# A helical minibinder against a Pseudomonas DUF3077 protein

The starting design is a 90-residue helical minibinder that lies against the helices of its target, a DUF3077 domain-containing protein from Pseudomonas.

Target sequence: MIKLTPDPPVLRVRQDLPSEVALLHAYKHLACAVAATRQALEHSGSRAEVLIQGVFHQVEVAKELVEVSLKNLRH

Starting design: SDAVEKAQEGILKALGIPPEKAAEILKGVKTFDKKKVLDRISSLRKRVKSEDLKELLGHLESKAKDPKADPIEKFLVLLVLALIERILNQ

Predicted structure:
Amino acid sequence: MIKLTPDPPVLRVRQDLPSEVALLHAYKHLACAVAATRQALEHSGSRAEVLIQGVFHQVEVAKELVEVSLKNLRH
Amino acid sequence: SDAVEKAQEGILKALGIPPEKAAEILKGVKTFDKKKVLDRISSLRKRVKSEDLKELLGHLESKAKDPKADPIEKFLVLLVLALIERILNQ
Repeated sequence: MIKLTPDPPVLRVRQDLPSEVALLHAYKHLACAVAATRQALEHSGSRAEVLIQGVFHQVEVAKELVEVSLKNLRH
Repeated sequence: SDAVEKAQEGILKALGIPPEKAAEILKGVKTFDKKKVLDRISSLRKRVKSEDLKELLGHLESKAKDPKADPIEKFLVLLVLALIERILNQ
């Protein structure tokens, strides 16, 4: 068998970021998500769908960064 | 509009924001009080020692002062303020 364990995620945020750095970067990704939301509202069909996918990608990254921020603050 | 509110709700849900806090943020967008928001930022500045957090608060202050800020921009400000406050109160 080629795979003996679950595949790792294709992309992960750095888990060792200082809490404040992680939060600043989370803001940057959320700002991108807001900008993409604004663009998605100006389009329809497949163009809007691609932009919405970009919004949720940025939010997913931001979520991971917020989680890192909370973890590393406590350590 | 309804589309803007749905997008904001989607973002809050994806971030795992508790429903009560999400409702508070959304209400704050609709009744955006620039003075109260700037006072929150000023209060956090007094507590913050990190240069990264000071930079972040500067970004939020600039956006909160922007008279052209639309509801999505206001949402960003309120959401990130809530995250900073959550981090600093841990």

All structures here are models, and the effects on binding are computed estimates that no experiment has tested.

Binder helix 4 runs along target E20, L24 and Y27. Helix 5 covers a largely nonpolar stretch that includes target L23, Y27, L30, V34 and L70, while helix 1 reaches target V55 and V59. At one edge, binder D70 and E73 form salt bridges with target R38.

Each design makes one substitution in the binder and is compared with the parent, meaning the best design so far.

## Helix 4 and the loop before it

L60I changes a helix 4 leucine that rests against target Y27. Judged against the parent, the variant's predicted hold on the target is looser. I60 still meets Y27, so the contacts do not explain the loss. Isoleucine branches close to the backbone, which may suit this helical site less well.

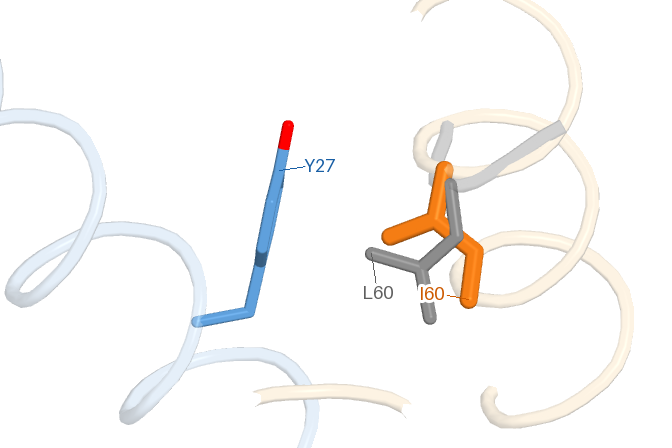
L60I beside target Y27, with the old side chain in gray, the new one in orange and target residues in blue. Each close-up shows one of several predicted models, with close polar atoms joined by dashes; a bond that most other predictions lack is treated as absent in the text.

S50M replaces the loop serine that touches target E20. Engineered into the parent, it is predicted to loosen binding sharply. M50 contacts target E20 and V21 and makes a backbone hydrogen bond to E20, and binder I72 picks up target R38. However, binder D52, E55 and L56 lose target E20, L24 and L23, respectively. The long side chain may unseat helix 4.

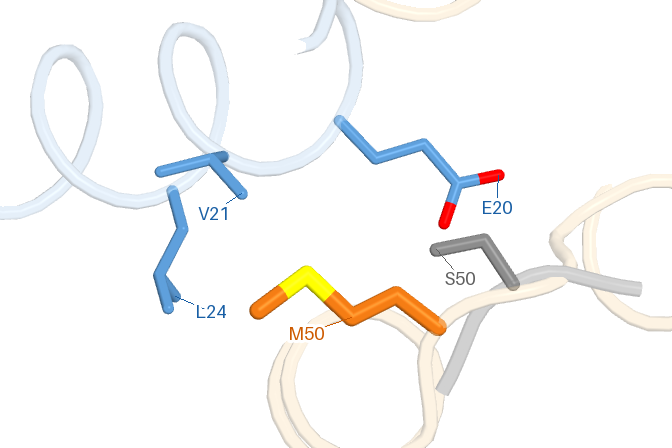
S50M with target E20, V21 and L24.

E55A shortens a helix 4 glutamate that lies against target L24. It is a predicted loss for binding. A55 has no lasting contact with the target, and although binder S50 and I72 gain interactions, binder D52, L56 and L60 lose some. A longer side chain here may help keep the helix in position.

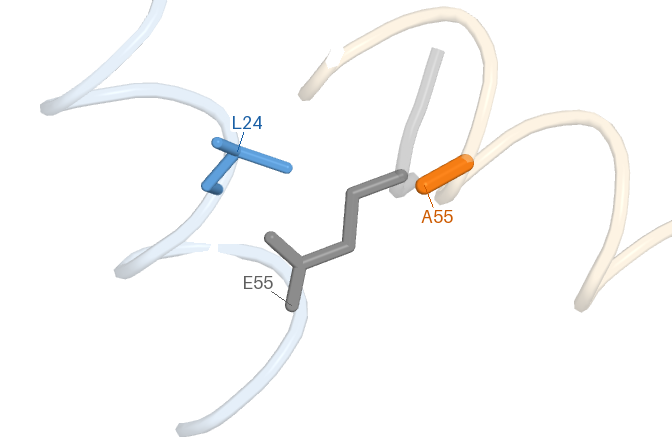
E55A near target L24.

## The middle of helix 5

L76S alters a leucine nestled among target Y27, L30, A31 and V34. In the predictions, this variant performs far worse than the parent. The model cannot place it reliably on the target, so its contacts are unknown. A small polar serine probably leaves this hydrophobic patch unfilled.

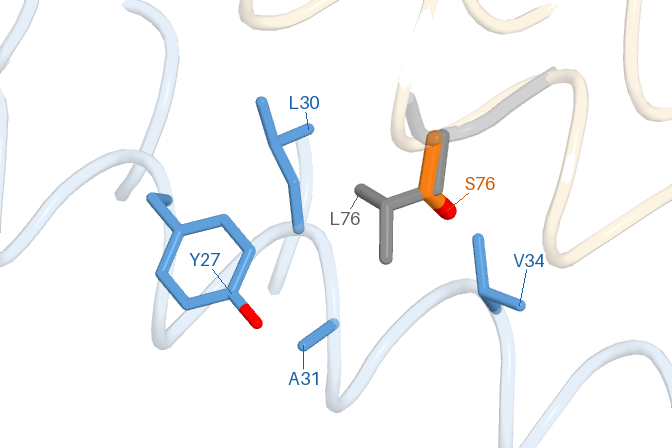
L76S, laid onto the parent's pose, with target Y27, L30, A31 and V34.

L76A puts a methyl group in place of the same leucine. The binder bearing it is expected to engage the target far less tightly than the parent does. Again, no dependable bound arrangement emerges. Alanine is nonpolar and favors helices, so missing bulk is the likely problem shared with serine.

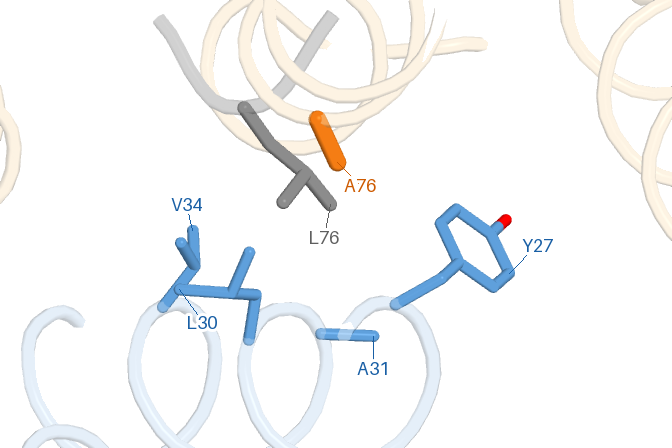
L76A with target Y27, L30, A31 and V34.

## Along target E20, L24 and Y27

S50N returns to the loop serine beside target E20. Computed binding after this substitution is on par with the parent's, and the parent is kept. N50 maintains the E20 contact. Taken with methionine, this suggests that the loop accommodates compact polar residues better than a long hydrophobic one.

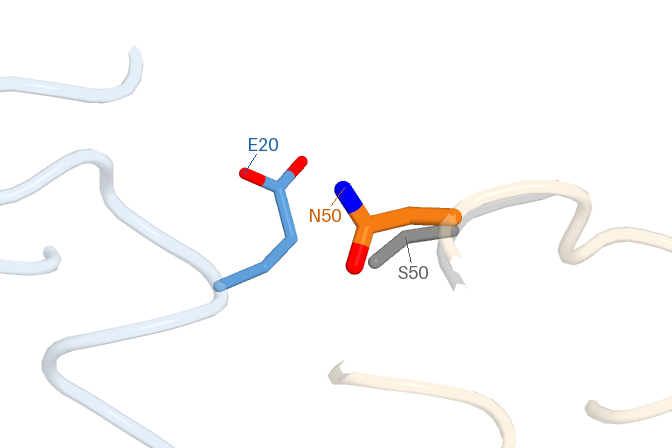
S50N beside target E20.

H59F exchanges a helix 4 histidine that leans on target Y27. Relative to the parent, the variant's modeled grip is looser. F59 keeps the Y27 contact, but binder E55 loses target L24. The larger, wholly nonpolar ring may shift the helix without improving the fit to the tyrosine.

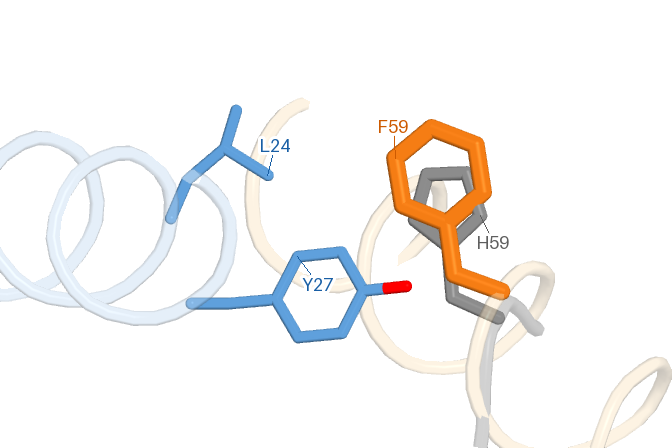
H59F with target L24 and Y27.

E55I revisits the glutamate lying on target L24. Built into the parent, it is predicted to preserve binding, and it is not carried forward. I55 only grazes L24, and binder I72 loses target T37. The negative charge thus seems dispensable. Side-chain bulk could be what alanine lacks, though so faint a contact leaves this uncertain.

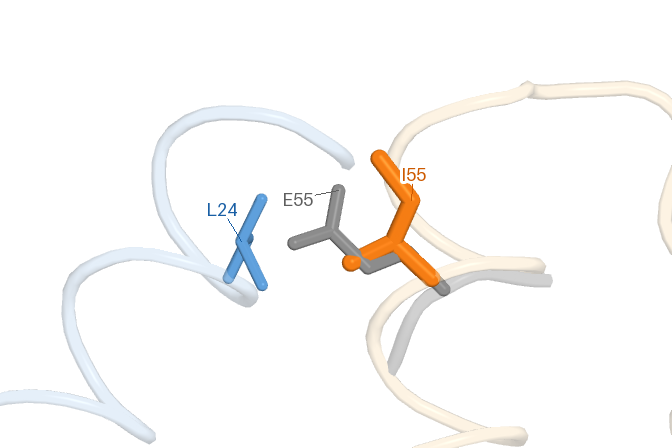
E55I near target L24.

## The ends of the binder

I87K changes an isoleucine near the end of helix 5 that contacts target L23 and L70. The model counts it as a loss for binding. K87 forms a salt bridge with target E20 and keeps L23, but gives up L70, while binder I84 loses L23. The new charge pair apparently does not repay the lost packing.

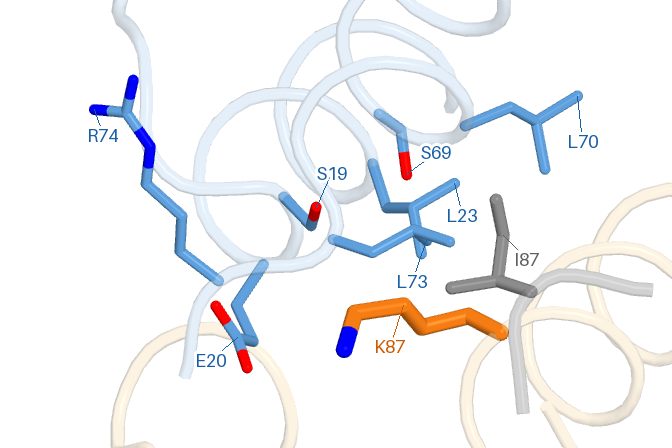
I87K with target S19, E20, L23, S69, L70, L73 and R74.

V4I enlarges a helix 1 valine that just brushes target L41. This variant is predicted to perform on par with the parent, which stays in place. I4 now sits against L41, but a little extra packing at the periphery seems to matter little.

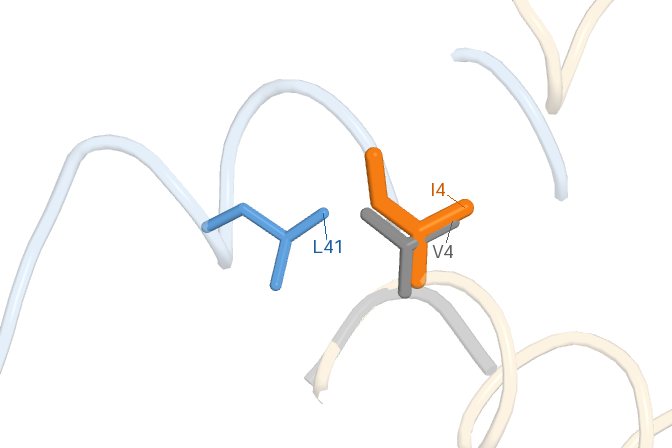
V4I beside target L41.

## The patch from target Y27 to V34

L76I swaps the leucine among target Y27, L30, A31 and V34 for its isomer. The binder bearing it is modeled to engage the target far less tightly than the parent does. I76 retains Y27 and L30 but misses A31 and V34. Binder E55 gains a salt bridge to target K28, while binder L15 loses target L30, V59 and A62. Since the volume is unchanged, shape is the likely cause.

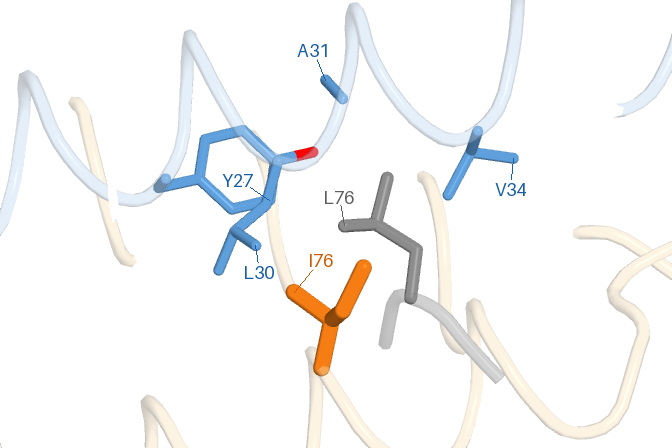
L76I with target Y27, L30, A31 and V34.

L76V tries a shorter branched residue in that same patch. Predicted binding is far worse than the parent's. V76 also reaches only target Y27 and L30. The salt bridge to target K28 reappears along with other new contacts, but binder I11 and L15 lose target V59, and L15 loses target L30. All the replacements tried suggest that this site needs both leucine's size and its reach.

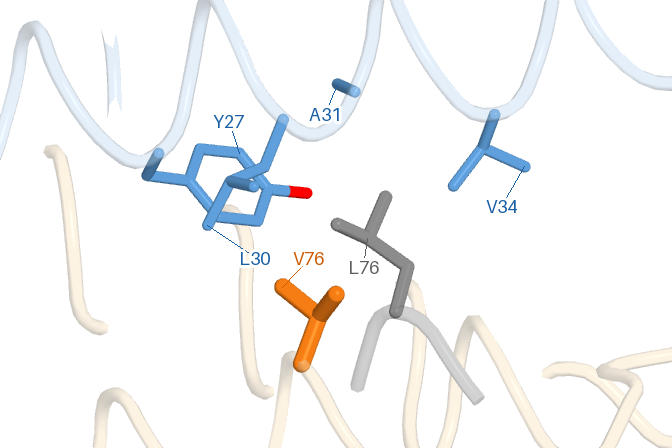
L76V with target Y27, L30, A31 and V34.

## Around target E20, L23 and Y27

D52A replaces a helix 4 aspartate that sits against target E20, V21 and L24. Judged against the parent, its predicted hold is firmer, and this design becomes the new parent. A52 touches the same residues. It probably helps by removing a negative charge beside E20 and offering a nonpolar surface to V21 and L24. Alanine also favors a helix more than aspartate does.

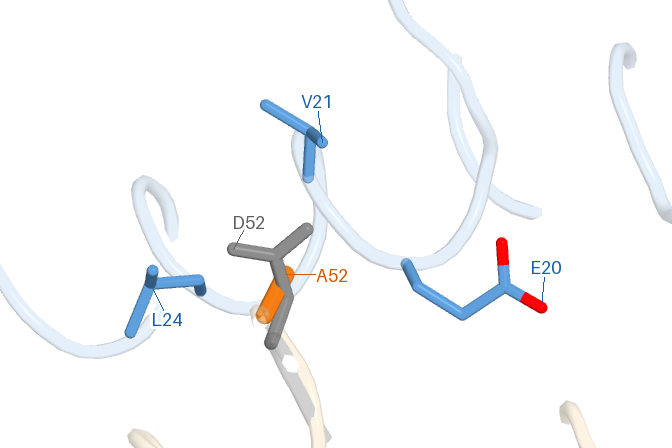
D52A with target E20, V21 and L24.

V80L lengthens a helix 5 valine in contact with target Y27. Introduced into the D52A parent, it is expected to loosen binding greatly. L80 reaches target L23 as well as Y27, and binder E73 and I87 add contacts. Yet binder I11 and L15 lose target V59, and L15 loses target L30. The extra bulk may act as a wedge that lifts helix 1 away, weakening the same region as I76 and V76 do.

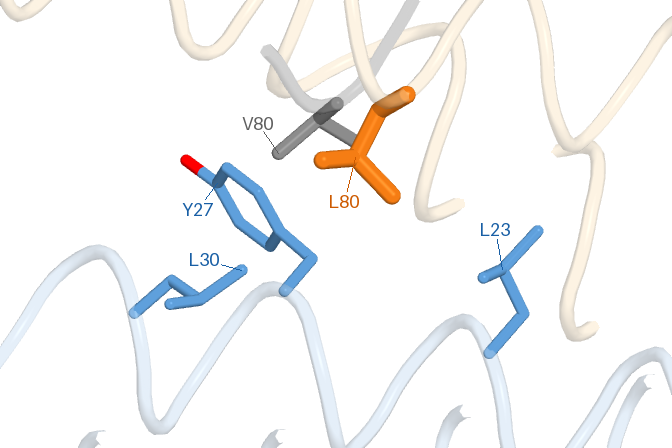
V80L with target L23, Y27 and L30.

K63R changes the helix 4 lysine that lies along target Y27. It is a predicted gain for binding, so D52A/K63R becomes the parent. R63 keeps the packing and adds a hydrogen bond to Y27. Its flat guanidinium group, rich in hydrogen-bond donors, plausibly suits the tyrosine better while preserving the positive charge.

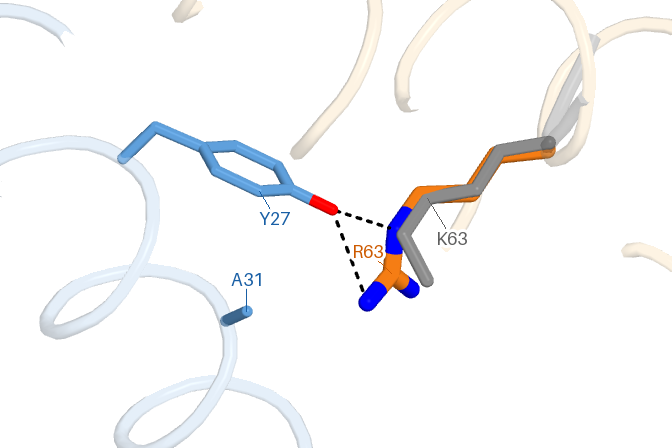
K63R with target Y27 and A31.

I87R replaces an isoleucine that, in the current parent, touches target L23, S69, L70 and L73. The variant's computed performance is on par with the parent's, so isoleucine stays. R87 keeps L23 and L73, forms a salt bridge with target E20, and hydrogen-bonds to target S19 and the backbone of L73. Its contacts with S69 and L70 disappear, and binder R86 also loses L70. Arginine's additional hydrogen bonds may offset lost packing where lysine's salt bridge does not, although the two have different parents.

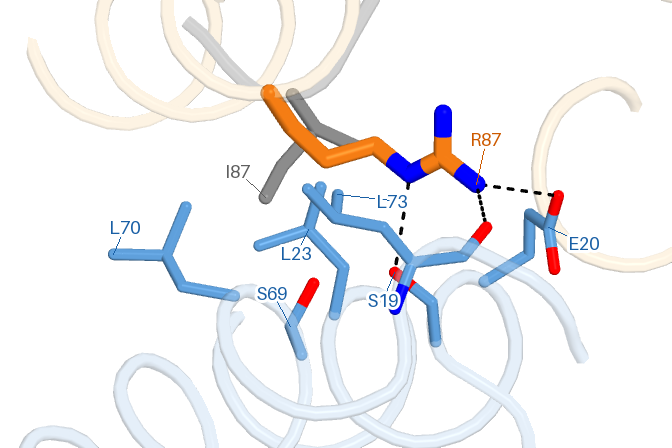
I87R with target S19, E20, L23, S69, L70 and L73.

A52S adds a hydroxyl to the alanine facing target E20, V21 and L24. The binder bearing it is predicted to engage the target less tightly than the parent does. S52 keeps those neighbors, but binder L76 loses target Y27. As with aspartate, a polar group and a weaker helix preference may be the drawbacks.

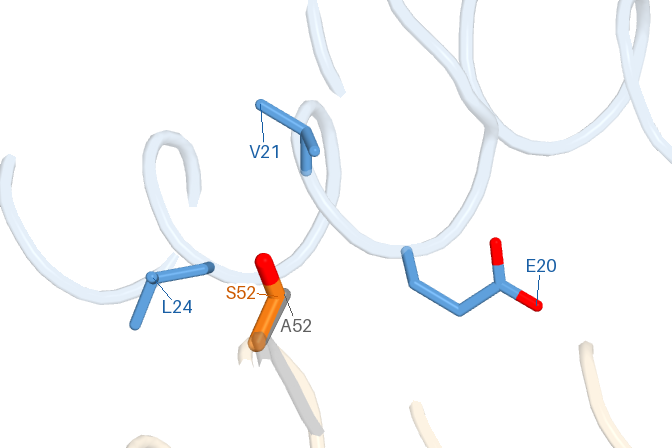
A52S with target E20, V21 and L24.

## What the target wants from a binder

The best design overall is D52A/K63R. It is predicted to bind far better than the starting design, and its interface is modeled with confidence.

Final design: SDAVEKAQEGILKALGIPPEKAAEILKGVKTFDKKKVLDRISSLRKRVKSEALKELLGHLESRAKDPKADPIEKFLVLLVLALIERILNQ

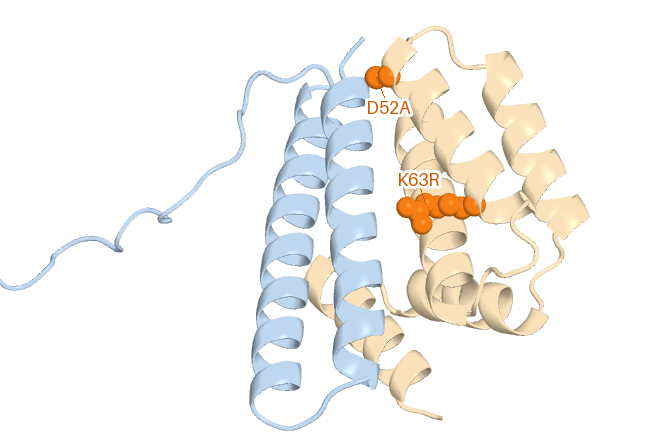
The final complex, with the target in pale blue, the binder in pale orange and the D52A/K63R side chains as orange spheres.

The predictions favor a closely fitted hydrophobic center. Binder position 76 needs leucine to span target Y27, L30, A31 and V34, and position 80 prefers valine to the larger leucine. Binder I11 and L15 extend this surface to target V59, and several of the largest predicted losses coincide with their slipping. Around target Y27, the favored binder residues are histidine at 59, leucine at 60 and a hydrogen-bonding arginine at 63.

Near target E20, V21 and L24, the models favor a small nonpolar alanine at binder position 52, a compact polar residue at 50, and something larger than alanine at 55. Binder position 87 accepts isoleucine or arginine. The salt bridges from binder D70 and E73 to target R38 persist in the final design, though their contribution is untested.

The predictions argue against shrinking or reshaping binder L76, adding bulk at 80, placing a long hydrophobic residue at 50, or putting an acidic or polar residue at 52. They also caution against valuing a new contact in isolation, since it can come at the cost of packing elsewhere in the interface.